# Tuning an antibody against a BON domain-containing protein

The target is a BON domain-containing protein from Hyphomicrobiales: MGALRHSIDQATAIQKDFEEAYANESGVVGIGISLNDKHDDLAINVQVSKQAIVQKLPKKFDGLDVVVDVVGAVRTF

The starting antibody Fv, with heavy chain (HC) and light chain (LC) each numbered sequentially: VH: EVQLVQSGAEVKKPGESLRISCKGSGYTFTDYNIEWVRQMPGKGLEWMGDIYPEESETTYSPSFQGHVTISADKSISTAYLQWSSLKASDTAMYYCARFPGDLGPALGYWGQGTLVTVSS VL: DIVMTQTPLSLPVTPGEPASISCKSSQSLLASKKGRYRLTWYLQKPGQSPQLLIYWGSRRASGVPDRFSGSGSGTDFTLKISRVEAEDVGVYYCQNNTFDSYTFGQGTKLEIK

The two are predicted to dock like this:
């Protein structure tokens, strides 16, 4: 794995900004940090309750990819 | 080229049922929501709800919940808007629309509209 | 639901003059501290379907002339036309793009006087 373009500190700051914009949106269940699909950087990881919500999220946010997982409305831990 | 082609104009009486259609082409139909928008005569635009056709997942505006049914037949790339009992107040132009895919939830593609007239 | 309020509702303009349309939301539409907002502008020309003009508050859609610009912050948004042309006639709508609440403003009818 090559060097990541963002540090954890940078990604966490961007995550807080993403949360301010999206954490209260209907169907957003969780927000975190993961690797992007290419594994060359960190990404915002968004857990949503429906597939229809995936299209309503940005593909990138402040330089991070947004990776979305559909986890259902009654997901338990 | 992405196209949304809607069924033709309808003239109906109160109490009748109706289903209008929106056929998507030029893209993978099941990958994108279809959004429905009402425009009453001389009035503005109102979002009614949407469907994700692959799983028939629907979302309705509170103003339209229980008043219309949104559905899709993915085998023919078609979404539907349906009333079980029309009222005169349902007289309007109805549009289907789709997000462009990479620009967020802005409605980049619009059907030509279906005029529904409900009168005695 | 988020209420979107447009002013003015009717906007007669002389060709070549600027025009400005205001849109207010009942809640913040902020999508990014870098100036992106969940706010879209559409134009519906007479007899046509609506067409996308501005997305994310300020980005012009493909083919939209640069005389159109969107700006704003938080809850207050403006669409400006630097020099109105005859082809700009129609009804302008703002829309919030929050999930499950895609509410539109009432529309602003732009006419040549």
């Amino acid at each position: 794995m090559g060097a990541l373009r963002h540090s954890i500190d940078q990604a966490t700051a961007i995550q807080k900004d993403f949360e301010e914009a999206y954490a209260n949106e209907s169907g957003v269940v969780g927000i975190g940090i993961s690797l992007n699909d290419k594994h060359d950087d960190l990404a915002i990881n968004v857990q949503v309750s429906k597939q229809a919500i995936v299209q309503k999220l940005p593909k990138k946010f402040d330089g991070l990819d947004v990776v979305v997982d559909v986890v259902g409305a009654v997901r338990t831990f | 080229e992405v196209q949304l082609v809607q069924s033709g104009a309808e003239v109906k009486k109160p109490g009748e049922s109706l289903r209008i259609s929106c056929k998507g082409s030029g893209y993978t139909f099941t990958d994108y929501n279809i959004e429905w928008v009402r425009q009453m005569p001389g009035k503005g635009l109102e979002w009614m709800g949407d469907i994700y056709p692959e799983e028939s997942e629907t979302t309705y505006s509170p103003s339209f919940q229980g008043h219309v049914t949104i559905s899709a037949d993915k085998s023919i790339s078609t979404a539907y808007l349906q009333w079980s009992s029309l009222k005169a107040s349902d007289t309007a132009m109805y549009y289907c629309a789709r997000f462009p895919g990479d620009l967020g939830p802005a409605l980049g593609y619009w059907g030509q509209g279906t005029l529904v007239t409900v009168s005695s | 639901d988020i209420v979107m309020t447009q002013t003015p509702l009717s906007l007669p303009v002389t060709p070549g003059e600027p025009a400005s349309i205001s849109c207010k939301s009942s809640q913040s539409l902020l999508a990014s501290k870098k100036g992106r907002y969940r706010l879209t502008w559409y134009l519906q020309k007479p007899g046509q379907s609506p067409q996308l003009l501005i997305y994310w508050g300020s980005r012009r859609a493909s083919g939209v002339p640069d005389r159109f610009s969107g700006s704003g912050s938080g809850t207050d948004f403006t669409l400006k036309i630097s020099r109105v042309e005859a082809e700009d006639v129609g009804v302008y709508y703002c829309q919030n793009n929050t999930f499950d609440s895609y509410t539109f403003g009432q529309g602003t009818k732009l006419e040549i006087k």

Every structure and outcome here comes from a prediction model, and none from a binding experiment.

## Mutant 1

We begin with S to D at position 32, in CDR-L1. Predicted affinity is about the same as for the starting design, which remains the reference, our best design so far. The serine lies against target F61 and hydrogen-bonds to target D62. Aspartate keeps the F61 contact but brings a negative charge near D62, apparently at little cost.

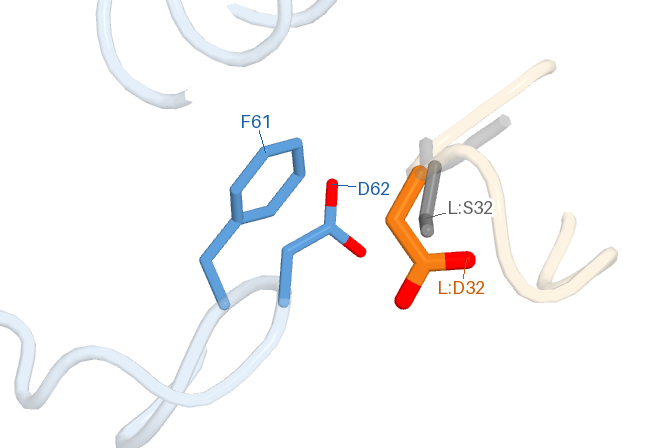
LC S32D beside target F61 and D62, with the old side chain gray, the new one orange and target residues blue. Here and below, any dashes link polar atoms that lie close in one sampled model; the description keeps to bonds found in a majority of the models.

## Mutant 2

This mutant combines F to N at HC position 99, R to I at LC position 38 and F to L at LC position 99. The modelled interface neither improves nor deteriorates, so the reference stands.

HC N99 trades contact with target Q55 and K56 for a hydrogen bond to the Q55 backbone. LC I38 touches target Y22 but gives up arginine's bonds to target A21 and E25. The smaller LC L99 still reaches target Y22, E25, K56 and L57, though no longer V28 or I53. Gains and losses may cancel.

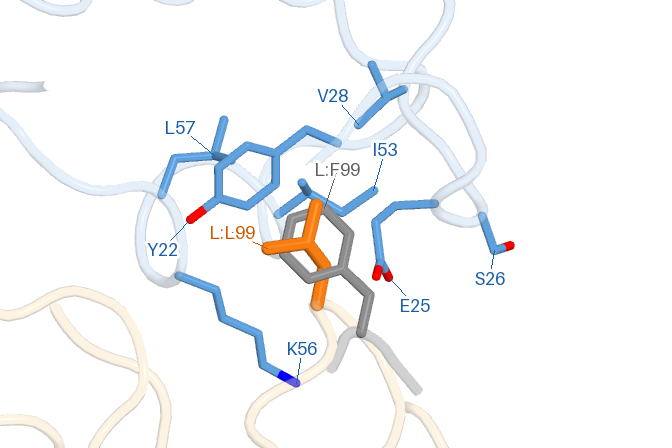
LC F99L among target Y22, E25, V28, I53, K56 and L57.

## Mutant 3

Next come Y to V at HC position 52, R to V at LC position 38 and T to R at LC position 98. In silico, this ties with the reference and is set aside. HC V52 touches target Q51 and A52, as tyrosine does. LC V38 loses hold of the target, but LC R98 takes over the salt bridge to target E25, which may compensate.

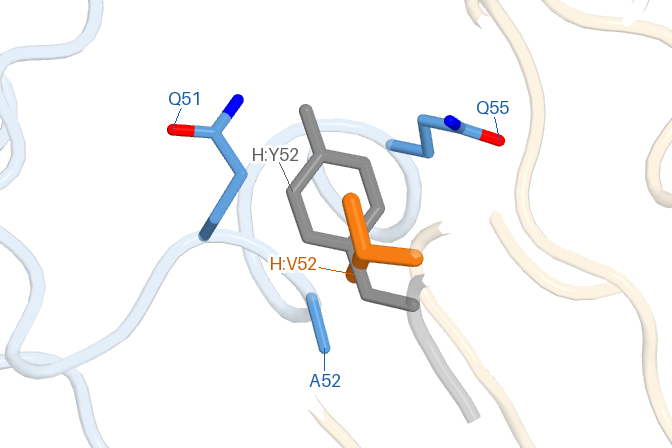
HC Y52V near target Q51, A52 and Q55.

## Mutant 4

With N to P at position 97, in CDR-L3, the antibody is predicted to bind better and becomes the reference. Neither residue makes steady contact with the target, so direct contacts don't explain this. Proline restricts the backbone and may steady the loop carrying LC F99. Elsewhere, LC W56 meets target F61, while LC S32 moves from target F61 and D62 to D17.

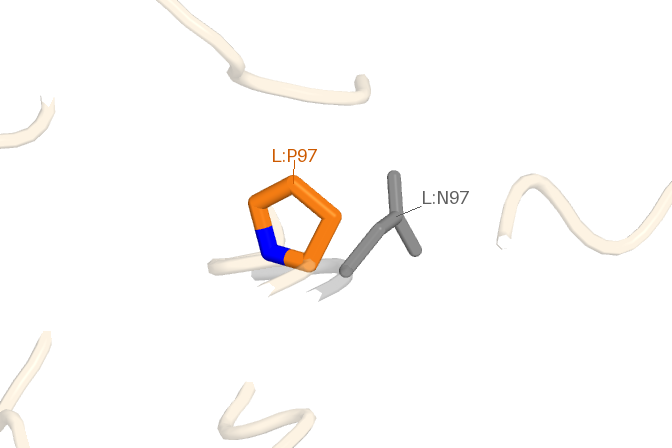
LC N97P, with no target residue close enough to draw.

## Mutant 5

CDR-H3 receives G to H at position 104. Predicted affinity rises, and the mutation is carried forward. Glycine only grazes the target from Q55 to P58, and histidine has no steady contact. Its neighbors do change: HC G101 gains a backbone hydrogen bond to target K59, and HC L103 reaches target K60. Replacing a flexible glycine may favor a better loop shape.

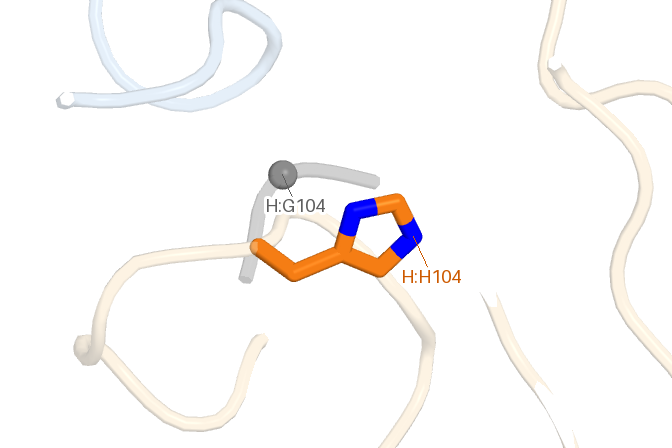
HC G104H, with the old binder laid onto the new pose and no target residue close enough to draw.

## Mutant 6

Here we have N to W at HC position 33, G to T at HC position 101 and S to R at LC position 32. The mutant underperforms in silico and is dropped.

HC W33 keeps a hydrogen bond to the target A52 backbone and extends to target K56, but loses asparagine's hydrogen bonding to target Q55. HC T101 loses the bond to target K59, and LC R32 abandons target F61 and D62. Any of these losses could contribute.

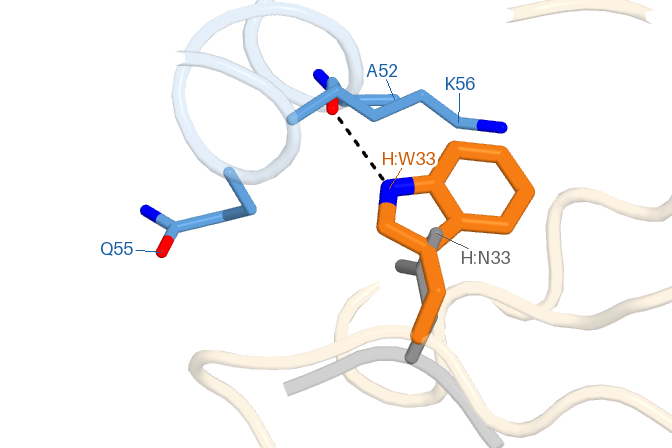
HC N33W beside target A52, Q55 and K56, with the old binder laid onto the new pose.

## Mutant 7

All three mutations are in the HC: N to W at position 33, Y to M at position 52 and G to T at position 101. The modelled interface improves, giving a new reference.

The pose shifts. HC W33 again covers target A52, Q55 and K56, and HC T101 again lacks steady contact. HC M52 touches target A52 and Q55, where tyrosine touches Q51 and A52, and HC E57 gains a salt bridge to target K50. Flexible methionine may accommodate the bulky tryptophan, but sparing LC S32 could also explain the difference from mutant 6.

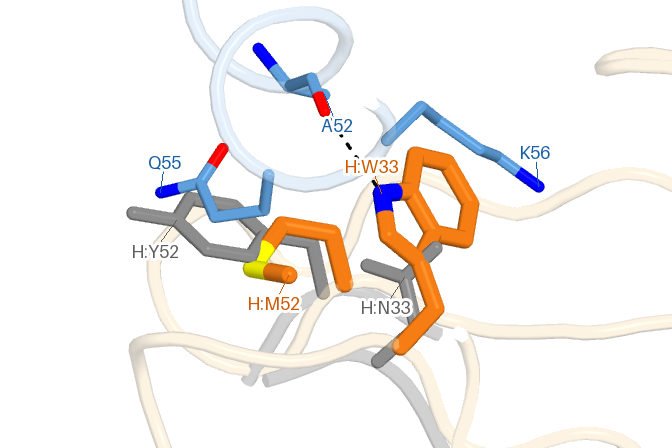
HC N33W and Y52M beside target A52, Q55 and K56, with the old binder laid onto the new pose.

## Mutant 8

H to G at HC position 104 joins R to H at LC position 38 and T to R at LC position 98. This version is predicted to bind worse, so we keep the reference. LC H38 contacts target A21, leaving the salt bridge with target E25 to LC R98. HC G104 merely brushes target P58. Undoing mutant 5 is a plausible cause, though it isn't isolated here.

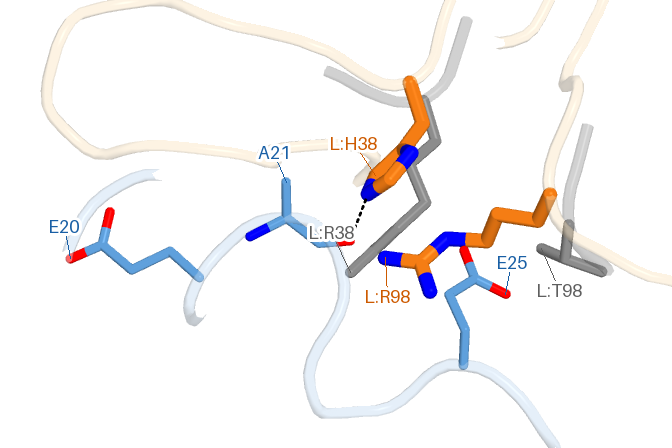
LC R38H and T98R near target E20, A21 and E25.

## Mutant 9

The mutations are T to A at HC position 58, P to L at HC position 105 and S to R at LC position 32. Predicted affinity falls sharply, and none is kept.

HC position 58 has no steady contact either way. HC L105 settles against target Y22, and LC R32 forms a salt bridge with target D17. However, the pose shifts, and HC D102 and L103 lose their contacts with target K59 and K60. The new contacts may come at the expense of the wider fit.

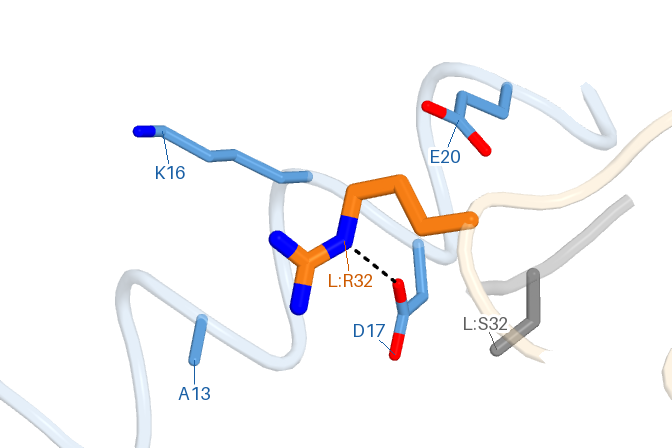
LC S32R near target A13, K16, D17 and E20, with the old binder laid onto the new pose.

## Mutant 10

On its own, E to N at position 57, in CDR-H2, underperforms in silico and is discarded. Glutamate lies along target K50 and A52 and forms a salt bridge with the lysine. Shorter, neutral asparagine keeps only A52, suggesting that reach and negative charge matter here.

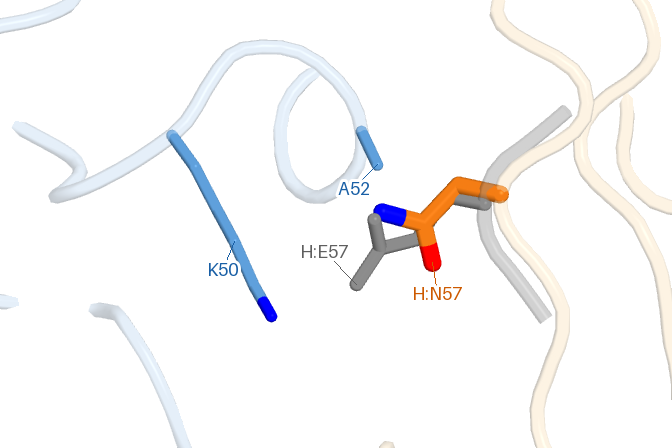
HC E57N beside target K50 and A52.

## Mutant 11

We now try D to W at HC position 31, E to Q at HC position 55 and R to D at LC position 38. The mutant is predicted to bind far worse, leaving the reference in place.

The model cannot place it reliably, so its contacts are unknown. In the reference, HC D31 skims target Q55, HC E55 touches target Q51, and LC R38 pairs with target E25. An aspartate facing E25 could be repelled, but that is only one possible cause.

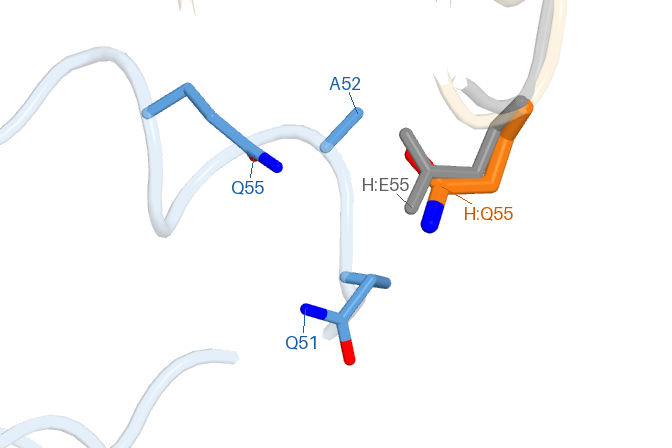
HC E55Q near target Q51, A52 and Q55, with the mutant laid onto the earlier design's pose.

## Mutant 12

The HC takes Y to T at position 32, L to T at position 103 and P to L at position 105. This combination outperforms the reference in silico and replaces it.

HC Y32 has only glancing contacts, HC L103 touches target K60, and neither threonine makes steady contact. HC L105 rests against target K56, whose long hydrocarbon stem can suit leucine. HC T101 also reaches target K59, and HC D102 reaches target P58, suggesting a better-seated CDR-H3. The same leucine appears in mutant 9, so context seems to matter.

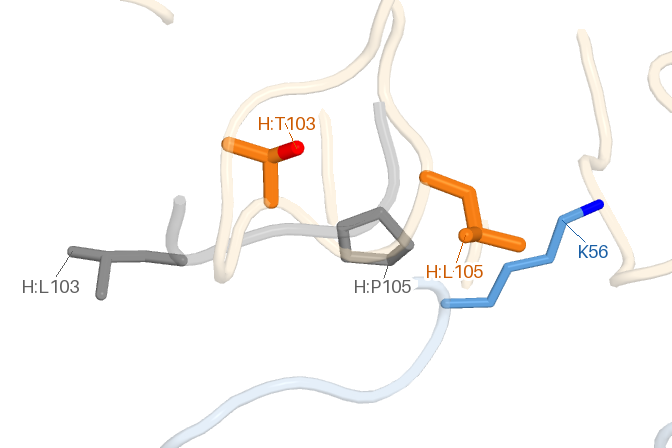
HC L103T and P105L with target K56, the old binder laid onto the new pose.

## Mutant 13

W to N at HC position 33 restores the starting residue. The modelled interface deteriorates badly, so tryptophan stays. Its broad ring covers target A52, Q55 and K56, whereas asparagine offers only a backbone hydrogen bond to Q55. HC E57 also loses its salt bridge to target K50. In this background, tryptophan appears to anchor the antibody on the target helix.

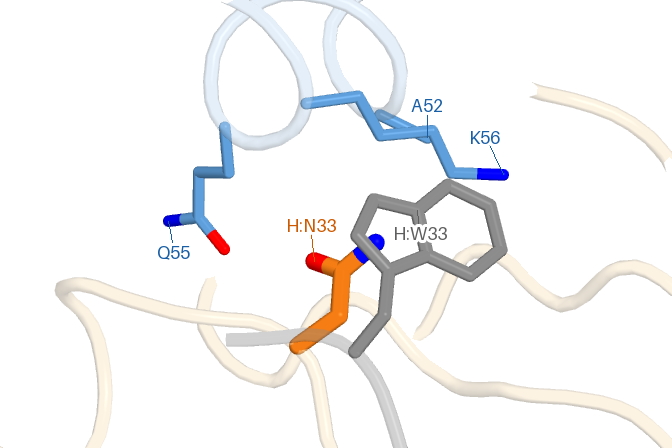
HC W33N beside target A52, Q55 and K56.

## Mutant 14

The LC receives G to R at position 35, R to H at position 38 and T to R at position 98. Predicted affinity falls steeply, and the reference holds.

LC position 35 finds no steady partner before or after. LC H38 keeps target Y22 but loses the bonds to target A21 and E25. Although LC R98 pairs with E25, HC D102 lets go of target P58 and K59, so the disturbance seems to spread beyond the LC.

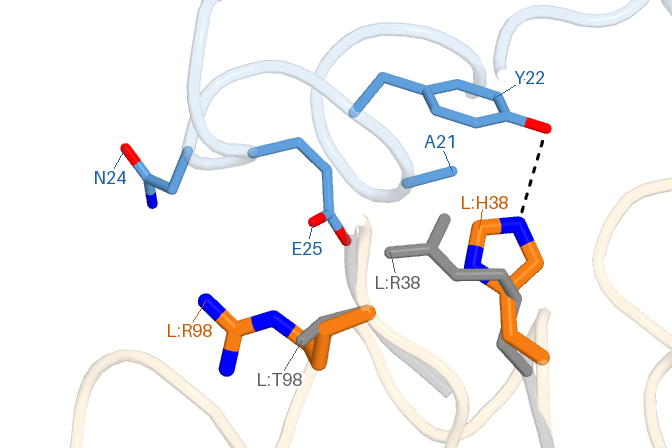
LC R38H and T98R near target A21, Y22, N24 and E25.

## Mutant 15

After R to K at position 36, in CDR-L1, the antibody is predicted to bind worse, so arginine is retained. Arginine forms salt bridges with target D17 and D62, while lysine makes no steady contact. HC H104 and LC W56 also lose target F61. The charge is unchanged, so arginine's longer reach and forked tip probably make the difference.

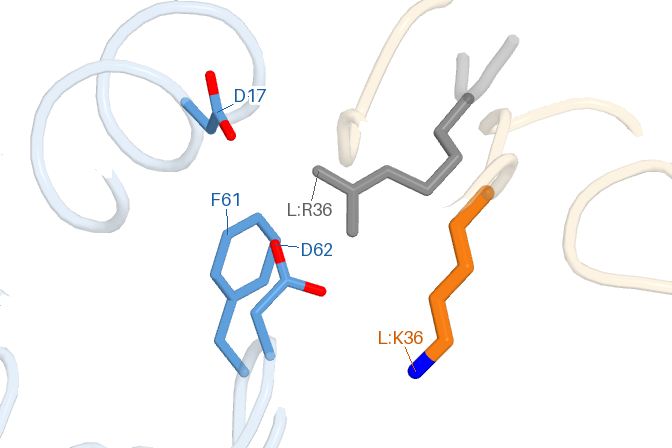
LC R36K near target D17, F61 and D62.

## Mutant 16

This mutant pairs H to G at HC position 104 with G to R at LC position 35 and R to H at LC position 38. It underperforms by a wide margin in silico and is not kept.

In the current reference, HC H104 hydrogen-bonds to target Y22 and nestles against Y22, P58 and F61. Glycine only grazes Y22. LC H38 touches target A21 but loses Y22 and E25. LC R35 gains a salt bridge to target D17, apparently too little to offset the losses.

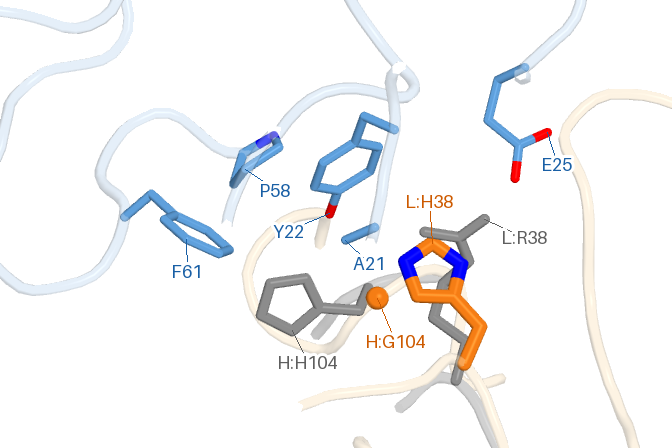
LC R38H and HC H104G near target A21, Y22, E25, P58 and F61.

## What this target wants

The best design is mutant 12, with a confidently modelled interface and far better predicted binding than the start. It carries LC N97P and HC Y32T, N33W, Y52M, G101T, L103T, G104H and P105L.

Its sequence: VH: EVQLVQSGAEVKKPGESLRISCKGSGYTFTDTWIEWVRQMPGKGLEWMGDIMPEESETTYSPSFQGHVTISADKSISTAYLQWSSLKASDTAMYYCARFPTDTHLALGYWGQGTLVTVSS VL: DIVMTQTPLSLPVTPGEPASISCKSSQSLLASKKGRYRLTWYLQKPGQSPQLLIYWGSRRASGVPDRFSGSGSGTDFTLKISRVEAEDVGVYYCQNPTFDSYTFGQGTKLEIK

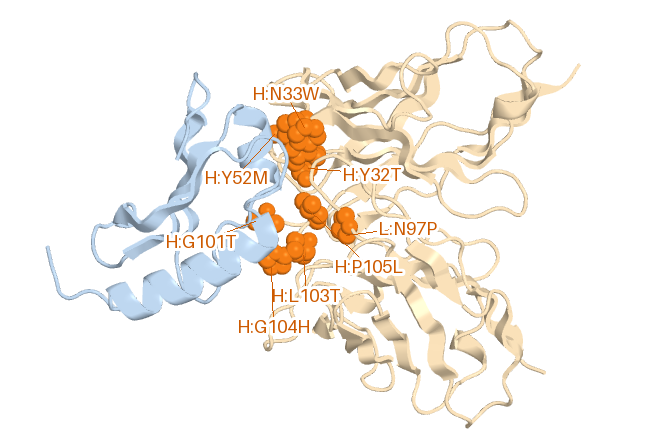
The final complex, with the target pale blue, the binder pale orange and side chains that differ from the start as orange spheres.

The predictions favor broad coverage of the target helix at A52, Q55 and K56. Tryptophan at HC 33 has the clearest support, accompanied by HC M52, F99 and L105. Around target Y22, they favor histidine at HC 104 and a large hydrophobic residue at LC 99, with proline at LC 97 perhaps shaping that loop.

The modelled interface also matches charges. HC E57 and D50 meet target K50 and K56, LC R36 spans target D17 and D62, and LC R38 meets target E25. Single mutations support glutamate at HC 57 and arginine at LC 36. LC R38 can be replaced without net predicted loss in mutants 2 and 3, alongside other changes.

The predictions argue against returning HC 33 to asparagine or HC 104 to glycine, and against asparagine at HC 57 or lysine at LC 36. Arginine at LC 32 or 35 and histidine or aspartate at LC 38 appear only in combinations predicted to bind worse, so they call for caution, though none is tested alone.